A binder for this site on the pathogenicity island protein has to meet three kinds of chemistry at once: a hydrophobic helix, an adjoining loop with exposed backbone, and a patch where charged side chains flank a tryptophan. The binder here is a nanobody. All structures and binding effects are model predictions, and experiments might tell a different story.

Target sequence: MNKEEIKKIVVDYINKNESASYAELQWLFEKKGYDYKGKLLSCSDVCEHVVFWSGWNAEAFDLMTELLHEGVAYREPAHPLRYLMDGAALTLPKVQRAVQYKTDHWAPVVFVKGLDPELMTSQVKIKAEGTE

Starting nanobody: EVQLVESGGGLVQAGGSLRLSCAASGFTFPPLAWTWYRQAPGKEREWVAAITTNGNTLYADSVKGRFTISRDNSKNTVYLQMNSLKPEDTAVYYCNVILRDDDGKKYDYWGQGTQVTVSS

Folding the sequences together gives this model.
Amino acid sequence: MNKEEIKKIVVDYINKNESASYAELQWLFEKKGYDYKGKLLSCSDVCEHVVFWSGWNAEAFDLMTELLHEGVAYREPAHPLRYLMDGAALTLPKVQRAVQYKTDHWAPVVFVKGLDPELMTSQVKIKAEGTE
Amino acid sequence: EVQLVESGGGLVQAGGSLRLSCAASGFTFPPLAWTWYRQAPGKEREWVAAITTNGNTLYADSVKGRFTISRDNSKNTVYLQMNSLKPEDTAVYYCNVILRDDDGKKYDYWGQGTQVTVSS
């Protein structure tokens, strides 16, 4: 399955279900046979230690960035219980405050369909696991 | 059919400990996560703890540091170790399991509950 095929499937999934976690999308990729696996992290462009997800390749993370840019979905904070109920989670300490962290911390997010009501423009960065 | 049976509840003095068990059987799809919920008289059911098949855990703030969720894969059993119990922990405790079918639809199954009563 190529990137354009899986991208259409992801858009339809988010529109149908209103939102999606990285754990749900990971399951969807596995179910559809899309090659998403890698050793990269998606993190905040304002703090490289605020990690949204890990274990994907560049194409898979870039796919999600494209959806944000195209206004298909926007990121929202999520309770970590959402992720456990979706079957996967990061084991990192969780982000609790808006500070510059020195070690990786997990900020659980979901992709919500539509345009961000506040028109957020923040970007994600991709880095290799263990770049400290 | 999926069956969940809780056990280990009872009456305990404040500061004491109990270990709840939830034995599961009849899975038609692989489980994603197990959770414990509780419901006190006159209140809504509230989440207490969760554990995924991979062993990730999460706790409600009210029990963090006092309760520990764990599982035994060989017995299809999930445990809740409850230490430093308070009267506010008095509730019926429910085990819940979440399954996902081949189409991605999630199903949750509940046990009958086990009463925990903490006296002061």
């Amino acid at each position: 399955m190529n990137k354009e095929e899986i991208k259409k499937i992801v858009v339809d999934y988010i529109n149908k279900n209103e939102s999606a976690s990285y754990a749900e999308l990971q399951w969807l990729f596995e179910k559809k046979g899309y090659d998403y696996k890698g050793k990269l992290l998606s993190c905040s462009d304002v703090c490289e230690h605020v990690v949204f997800w890990s274990g994907w390749n560049a194409e898979a993370f870039d796919l999600m960035t494209e959806l944000l840019h195209e206004g298909v979905a926007y990121r929202e904070p999520a309770h970590p219980l959402r992720y456990l109920m979706d079957g996967a989670a990061l084991t990192l300490p969780k982000v609790q405050r808006a500070v510059q962290y020195k070690t990786d911390h997990w900020a659980p997010v979901v992709f919500v369909k539509g345009l961000d009501p506040e028109l957020m423009t923040s970007q994600v960065k991709i880095k290799a696991e263990g770049t400290e | 059919e999926v069956q969940l049976v809780e056990s280990g509840g009872g009456l305990v003095q404040a500061g004491g400990s109990l270990r709840l068990s939830c034995a599961a059987s009849g899975f038609t799809f692989p489980p994603l996560a197990w959770t414990w919920y509780r419901q006190a008289p006159g209140k809504e059911r509230e989440w207490v703890a969760a554990i995924t098949t991979n062993g990730n855990t999460l706790y409600a703030d009210s029990v963090k540091g006092r309760f520990t969720i764990s599982r035994d894969n060989s017995k299809n059993t999930v445990y809740l170790q409850m230490n430093s119990l308070k009267p506010e922990d008095t509730a019926v405790y429910y085990c819940n399991v979440i399954l996902r079918d081949d189409d991605g639809k999630k199903y949750d199954y509940w046990g009958q509950g086990t009463q925990v009563t903490v006296s002061s």

Residues are numbered sequentially along each chain, not by an antibody scheme. At the outset, the nanobody's framework W47 and CDR2 cover target H79, P80, L81 and L84, CDR1 meets target G87, and CDR3 reaches from target M85 and D86 to W27 and K31. Each candidate carries edits to the incumbent, the best nanobody so far, and is compared with it.

## Candidate 1: D102Q

In CDR3, D102 forms a salt bridge and a backbone hydrogen bond with target K31. Replacing it with glutamine is predicted to weaken binding, so the starting design stays. No reliable pose emerges, but losing the negative charge beside a lysine is a plausible cause.

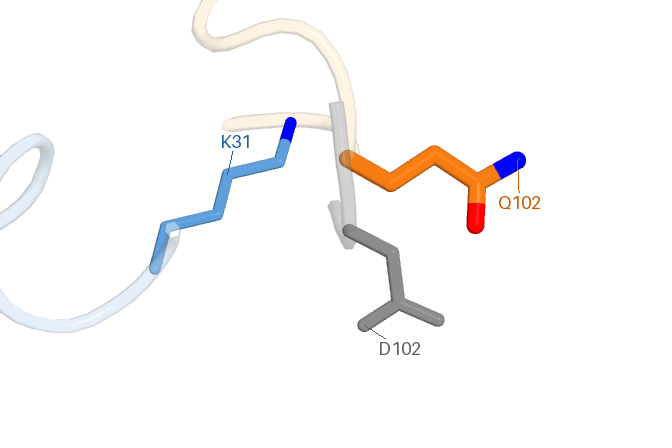
D102Q is shown near target K31, with the old side chain in gray, the new one in orange and the target in blue. Dashes in these pictures mark polar contacts in a single prediction; the text counts only contacts that most of the models share.

## Candidate 2: N56H/D102R

Histidine replaces N56, a CDR2 residue resting on target A89, while arginine replaces the aspartate paired with target K31. The calculation strongly disfavors the pair. The new contacts are uncertain; arginine could repel the lysine, though the histidine may also contribute.

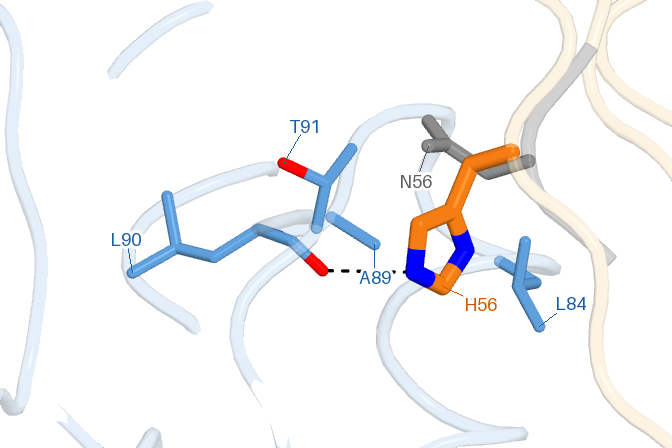
N56H is shown with target L84, A89, L90 and T91.

## Candidate 3: D102Y/G104Y

Two tyrosines enter CDR3, replacing the partner of target K31 and a glycine that grazes target W27. This candidate comes out far behind in the prediction and cannot be placed reliably. Lost charge pairing and added bulk in the loop are both possible reasons.

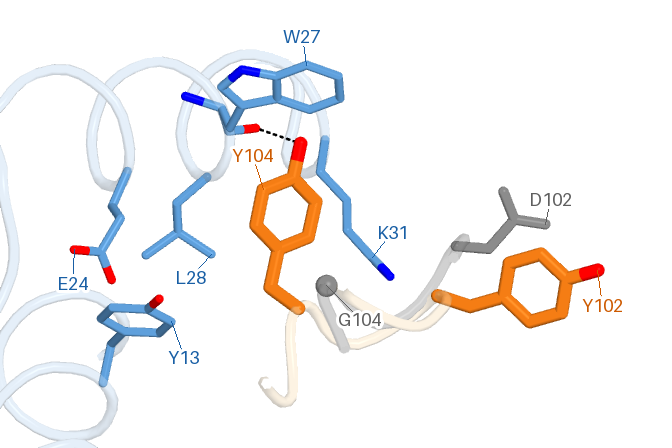
D102Y/G104Y is shown with target Y13, E24, W27, L28 and K31.

## Candidate 4: L32I/R100P

L32 in CDR1 lies against target G87, and R100 in CDR3 leans on target W27 while hydrogen bonding to the backbone of target D86. With isoleucine and proline in their places, the design is far inferior by the score. Its pose is unresolved, but proline cannot reproduce arginine's reach or hydrogen bonding and may distort the loop.

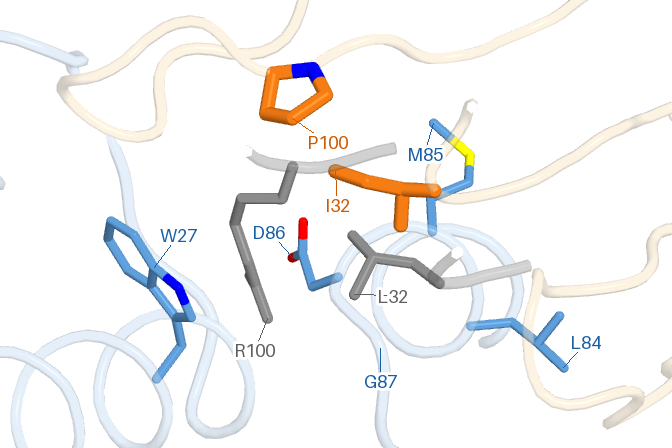
L32I/R100P is shown with target W27 and L84 through G87.

## Candidate 5: R100M/G104R

These edits remove the arginine touching target W27 and D86 and install one at G104, which only brushes that tryptophan. The combination is predicted to be highly deleterious, with no dependable geometry. Methionine keeps a long side chain but lacks the hydrogen bond donors, and the relocated arginine apparently does not compensate.

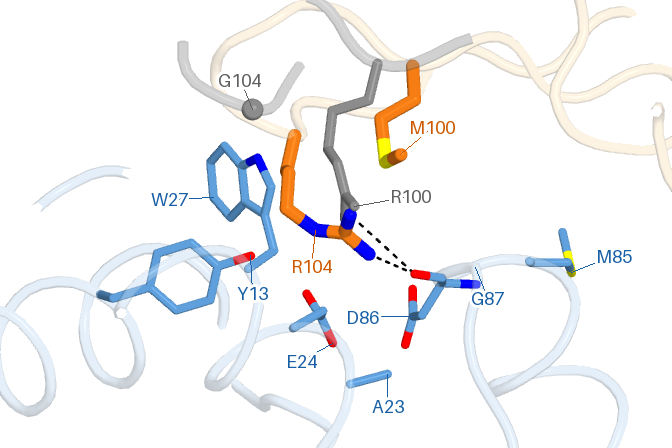
R100M/G104R is shown with target Y13, E24, W27 and D86.

## Candidate 6: D102L/G104S

Leucine replaces the aspartate facing target K31, and serine replaces the glycine near target W27. Binding is predicted to weaken greatly. Without a trustworthy pose, the cause is an inference: the salt bridge is forfeited, and the loop may also need glycine's flexibility.

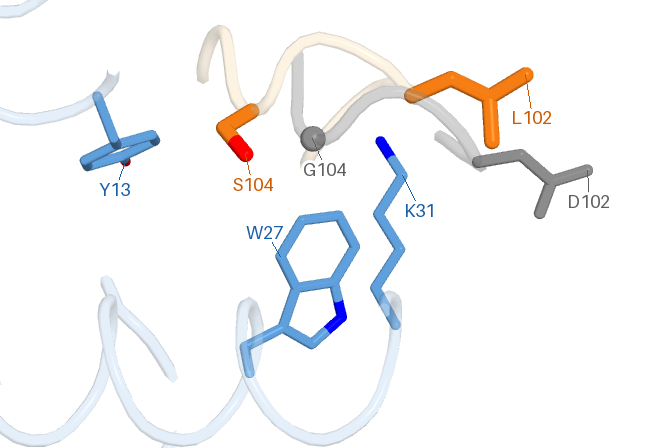
D102L/G104S is shown with target Y13, W27 and K31.

## Candidate 7: L32V/T52I

The leucine on target G87 shortens to valine, while T52, a CDR2 residue against target L84, grows to isoleucine. The candidate is disfavored by the calculation. Its contacts cannot be assigned, although isoleucine might crowd the end of the target helix.

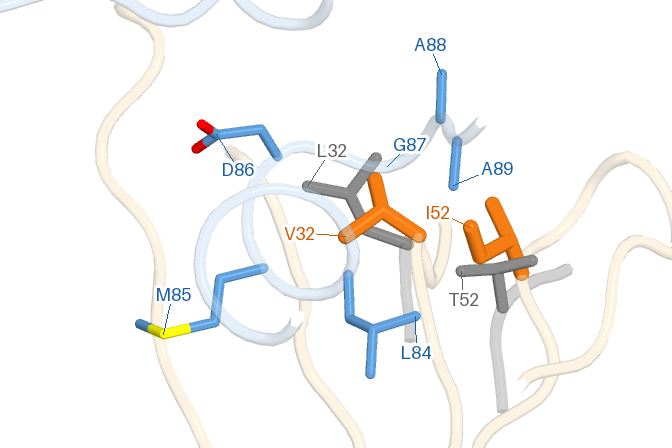
L32V/T52I is shown with target L84 through A89.

## Candidate 8: T52S/L58W

Here T52, beside target L84, becomes serine, and tryptophan replaces L58, which nestles among target P80, L81 and L84. The result is far inferior by the score, leaving the starting design as the incumbent. No clear binding mode is found. An indole ring may be too large for the leucine's niche, but the two edits cannot be separated.

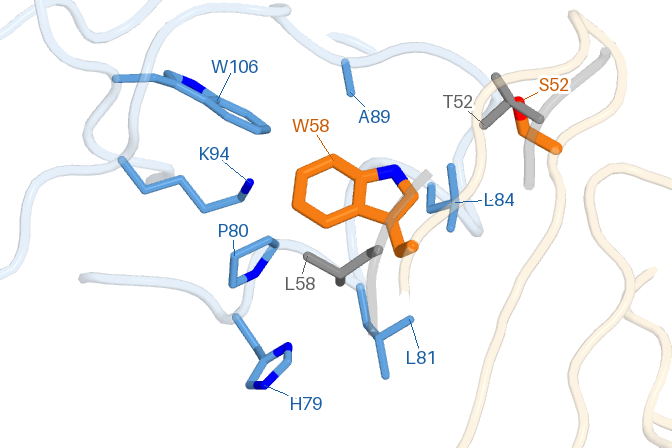
T52S/L58W is shown with target H79, P80, L81, L84 and A89.

## Candidate 9: L32T/N54D

Threonine replaces the leucine lying on target G87, and aspartate replaces N54 in CDR2, which skims the same glycine. The pair is predicted to strengthen binding and becomes the incumbent.

Binder T32 now hydrogen bonds to the backbone of target M85, while binder D54 remains a marginal contact. The likely lesson is that exposed backbone offers polar partners that a hydroxyl can use and a hydrocarbon cannot, although this candidate alone does not isolate either edit.

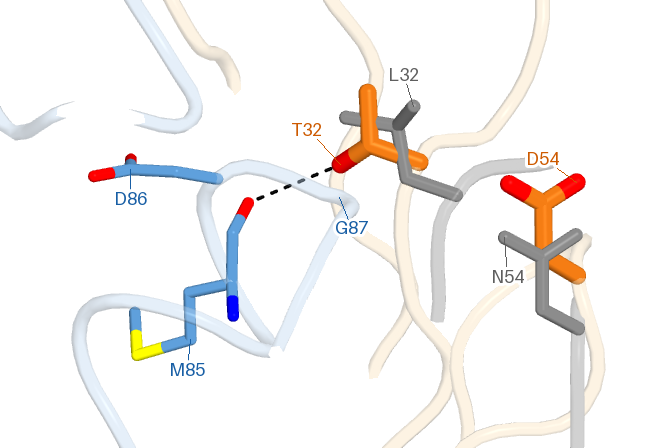
L32T/N54D is shown with target M85, D86 and G87.

## Candidate 10: T57I/R100L

T57 in CDR2, hardly in contact with target L84, becomes isoleucine, and R100, on target W27 and D86, becomes leucine. The calculation heavily disfavors this design and gives no settled pose. Like proline and methionine, leucine cannot supply arginine's side-chain hydrogen bond, a possible common cause, though each is tested alongside another edit.

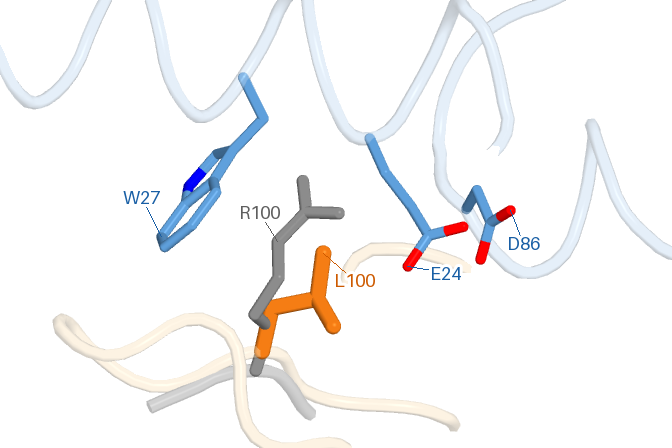
R100L, laid onto the earlier design's pose, is shown with target E24, W27 and D86.

## Candidate 11: I98T

I98 in CDR3 sits against target M85, and this edit makes it a smaller, more polar threonine. The candidate comes out far ahead in the prediction, and I98T is carried forward.

The threonine only grazes target M85, so the contacts do not explain the gain. Perhaps removing bulk lets the surrounding interface settle more comfortably. A hydrophobic contact seen in a model is not necessarily worth keeping.

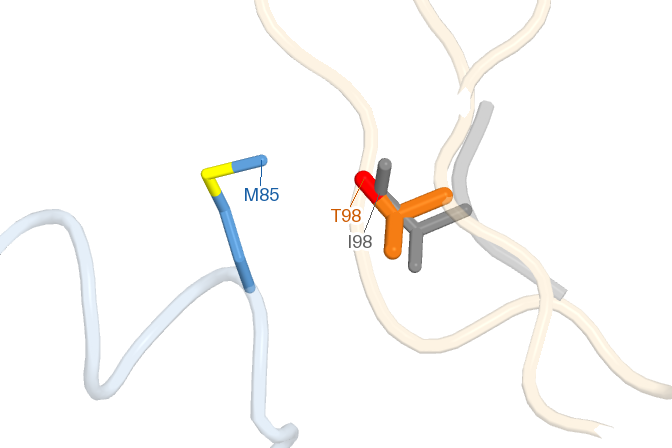
I98T is shown with target M85.

## Candidate 12: T32L

This edit restores the original leucine in place of the threonine bonded to the backbone of target M85. The reversal is predicted to be deleterious, so T32 stays. Leucine returns to target G87 without the hydrogen bond. Because only one residue changes, this test supports a contribution from T32 itself, probably through its hydroxyl.

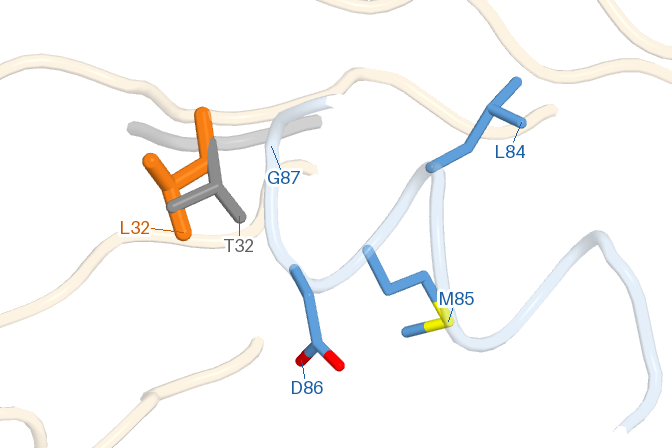
T32L is shown with target L84, M85, D86 and G87.

## Candidate 13: T52A/K105R

T52, now touching target L84 and G87, shrinks to alanine, while K105 in CDR3, which has no lasting target contact, becomes arginine. Together they are predicted to be about neutral, and the incumbent stands.

Alanine keeps both contacts. Binder A33 gains contact with target M85, T53 meets target G87, and D54 forms a backbone-to-backbone hydrogen bond with that glycine. However, binder R105 lies near target K16, and repulsion between these positive charges may cancel the closer fit.

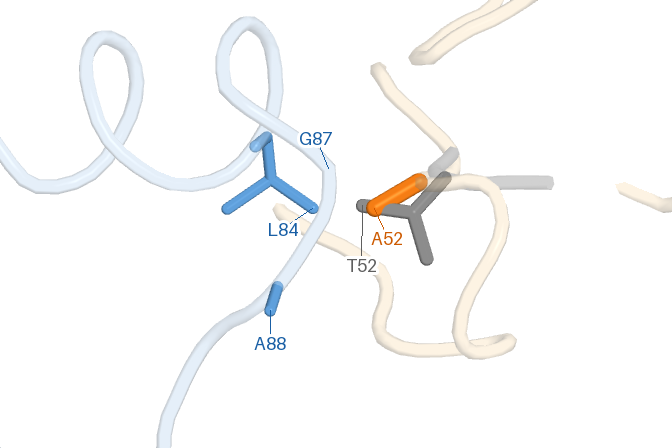
T52A is shown with target L84, G87 and A88.

## Candidate 14: T32W/D102V

Tryptophan replaces the threonine bonded to target M85, and valine replaces D102, which in this incumbent only brushes target W27 and K31. The prediction puts this candidate far behind, with its placement uncertain. A bulky ring probably fits poorly against the target backbone, and losing the acid may add to the cost.

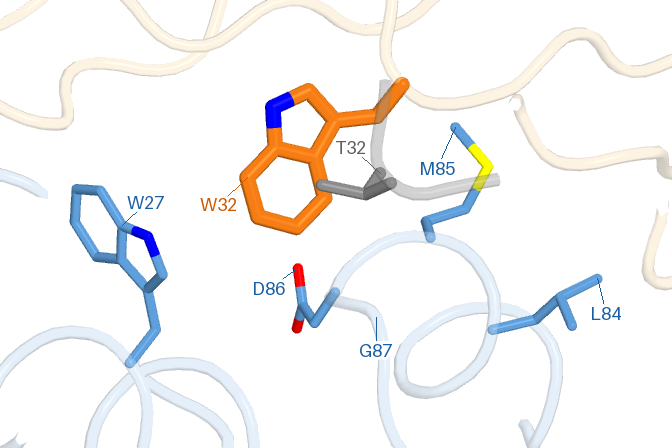
T32W is shown with target W27 and L84 through G87.

## Candidate 15: D54E

D54 makes glancing contact with target G87, and glutamate extends its charge by one carbon. The two designs are roughly level by the score, so aspartate is retained. Glutamate finds no stable partner, suggesting that extra reach offers little here.

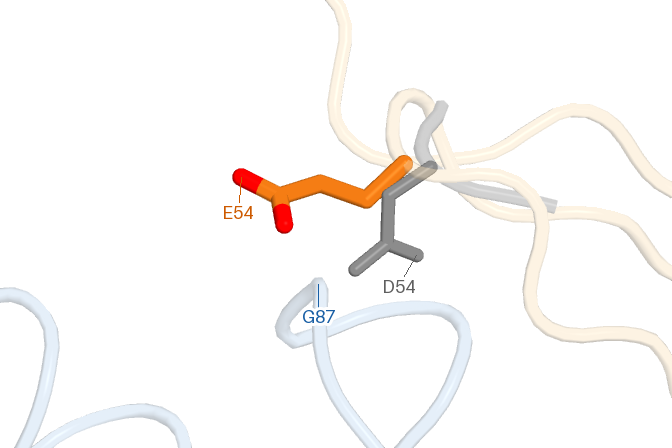
D54E is shown with target G87.

## Candidate 16: T52A/T53I

Alanine again replaces T52 against target L84 and G87, this time with isoleucine replacing its neighbor T53, which has no persistent contact. The calculation favors this pair, making it the new incumbent.

Binder A52 preserves both contacts, I53 rests on target G87, and A33 meets target M85. Binder D54 now lies against target A88 and hydrogen bonds to the backbone of target A89. The A33 contact appears in both candidates containing T52A, hinting that a smaller residue permits a closer approach, but neither edit is tested alone.

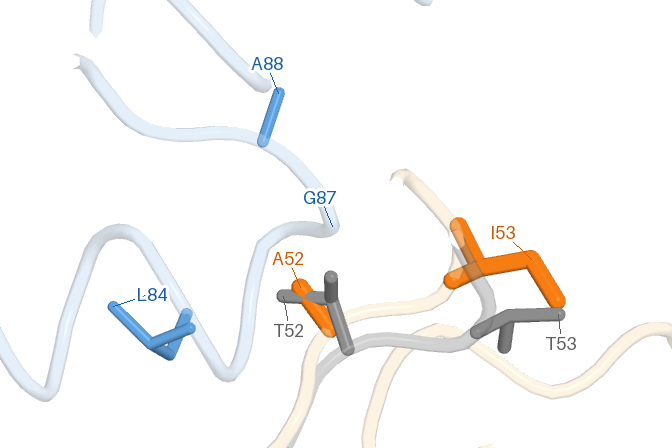
T52A/T53I is shown with target L84, G87 and A88.

## Candidate 17: G104K

G104 lightly touches target Y13 and W27, and lysine gives it a long, positive side chain. The edit is predicted to weaken binding sharply and is dropped.

The lysine finds no steady partner. Although binder D102 gains a backbone hydrogen bond to target K31, R100 loses its bond to the backbone of target D86, and binder K106 loses a salt bridge with target E24. Replacing glycine seems to rearrange CDR3 at its neighbors' expense.

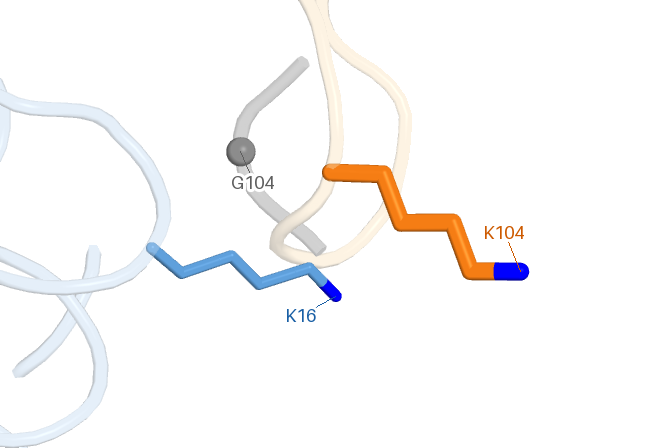
G104K is shown with target K16, with the old binder laid onto the new pose.

## Candidate 18: G104F

The same glycine, at the edge of target Y13 and W27, becomes phenylalanine. This design is inferior by the score, and the incumbent remains.

The ring contacts target Y13, W27, L28 and K31, while binder R100 gains a hydrogen bond to target Y13 and salt bridges with target E24 and D86. Yet R100 leaves target W27 and the D86 backbone, and binder K106 again loses target E24. The displaced interactions may be worth more than the new ones.

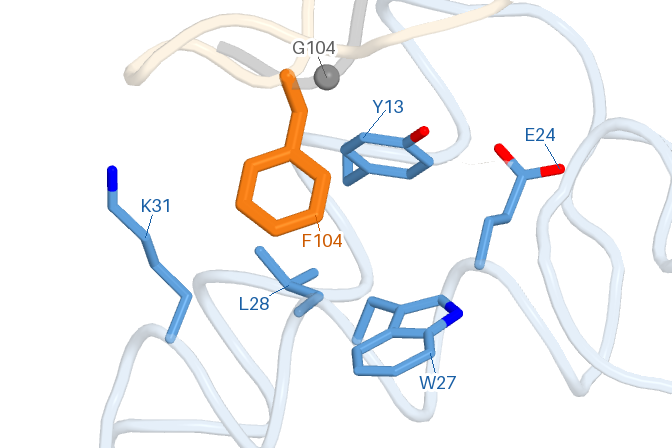
G104F is shown with target Y13, E24, W27, L28 and K31.

## The resulting design

The best design is candidate 16, which carries L32T/T52A/T53I/N54D/I98T. It is far superior to the start by the score, and its interface is predicted with confidence.

Final nanobody: EVQLVESGGGLVQAGGSLRLSCAASGFTFPPTAWTWYRQAPGKEREWVAAIAIDGNTLYADSVKGRFTISRDNSKNTVYLQMNSLKPEDTAVYYCNVTLRDDDGKKYDYWGQGTQVTVSS

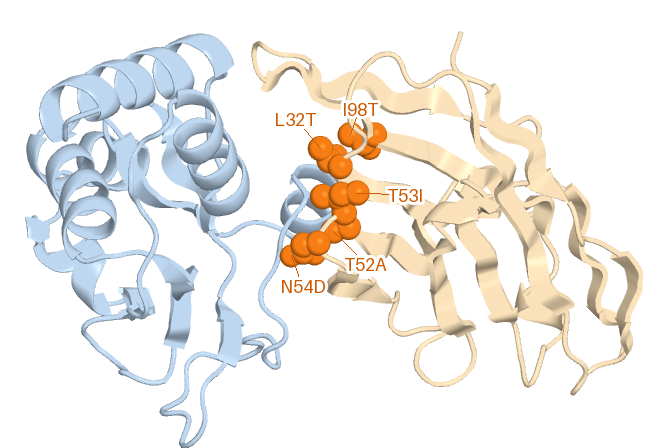
The whole final complex is shown with the target in pale blue, the binder in pale orange and the side chains that differ from the start as orange spheres.

Over the target's hydrophobic helix, the predictions favor retaining binder W47, A50 and L58, which together cover target H79, P80, L81 and L84. Along target M85 through A89, they favor a close fit with backbone hydrogen bonds: threonine at binder positions 32 and 98, the small A52 paired with the hydrophobic I53, and the short polar residues D54 and N56.

At the charged patch, the favored design keeps binder R100 on target W27 and the D86 backbone, D102 opposite target K31, and K106 paired with target E24 and D86, despite the nearby positive charge of target R82. The predictions argue against replacing binder G104, even with a residue that adds contacts. Largely on the evidence of paired edits, they also discourage removing the charges at binder positions 100 and 102 or adding bulk at 32, 52 and 58.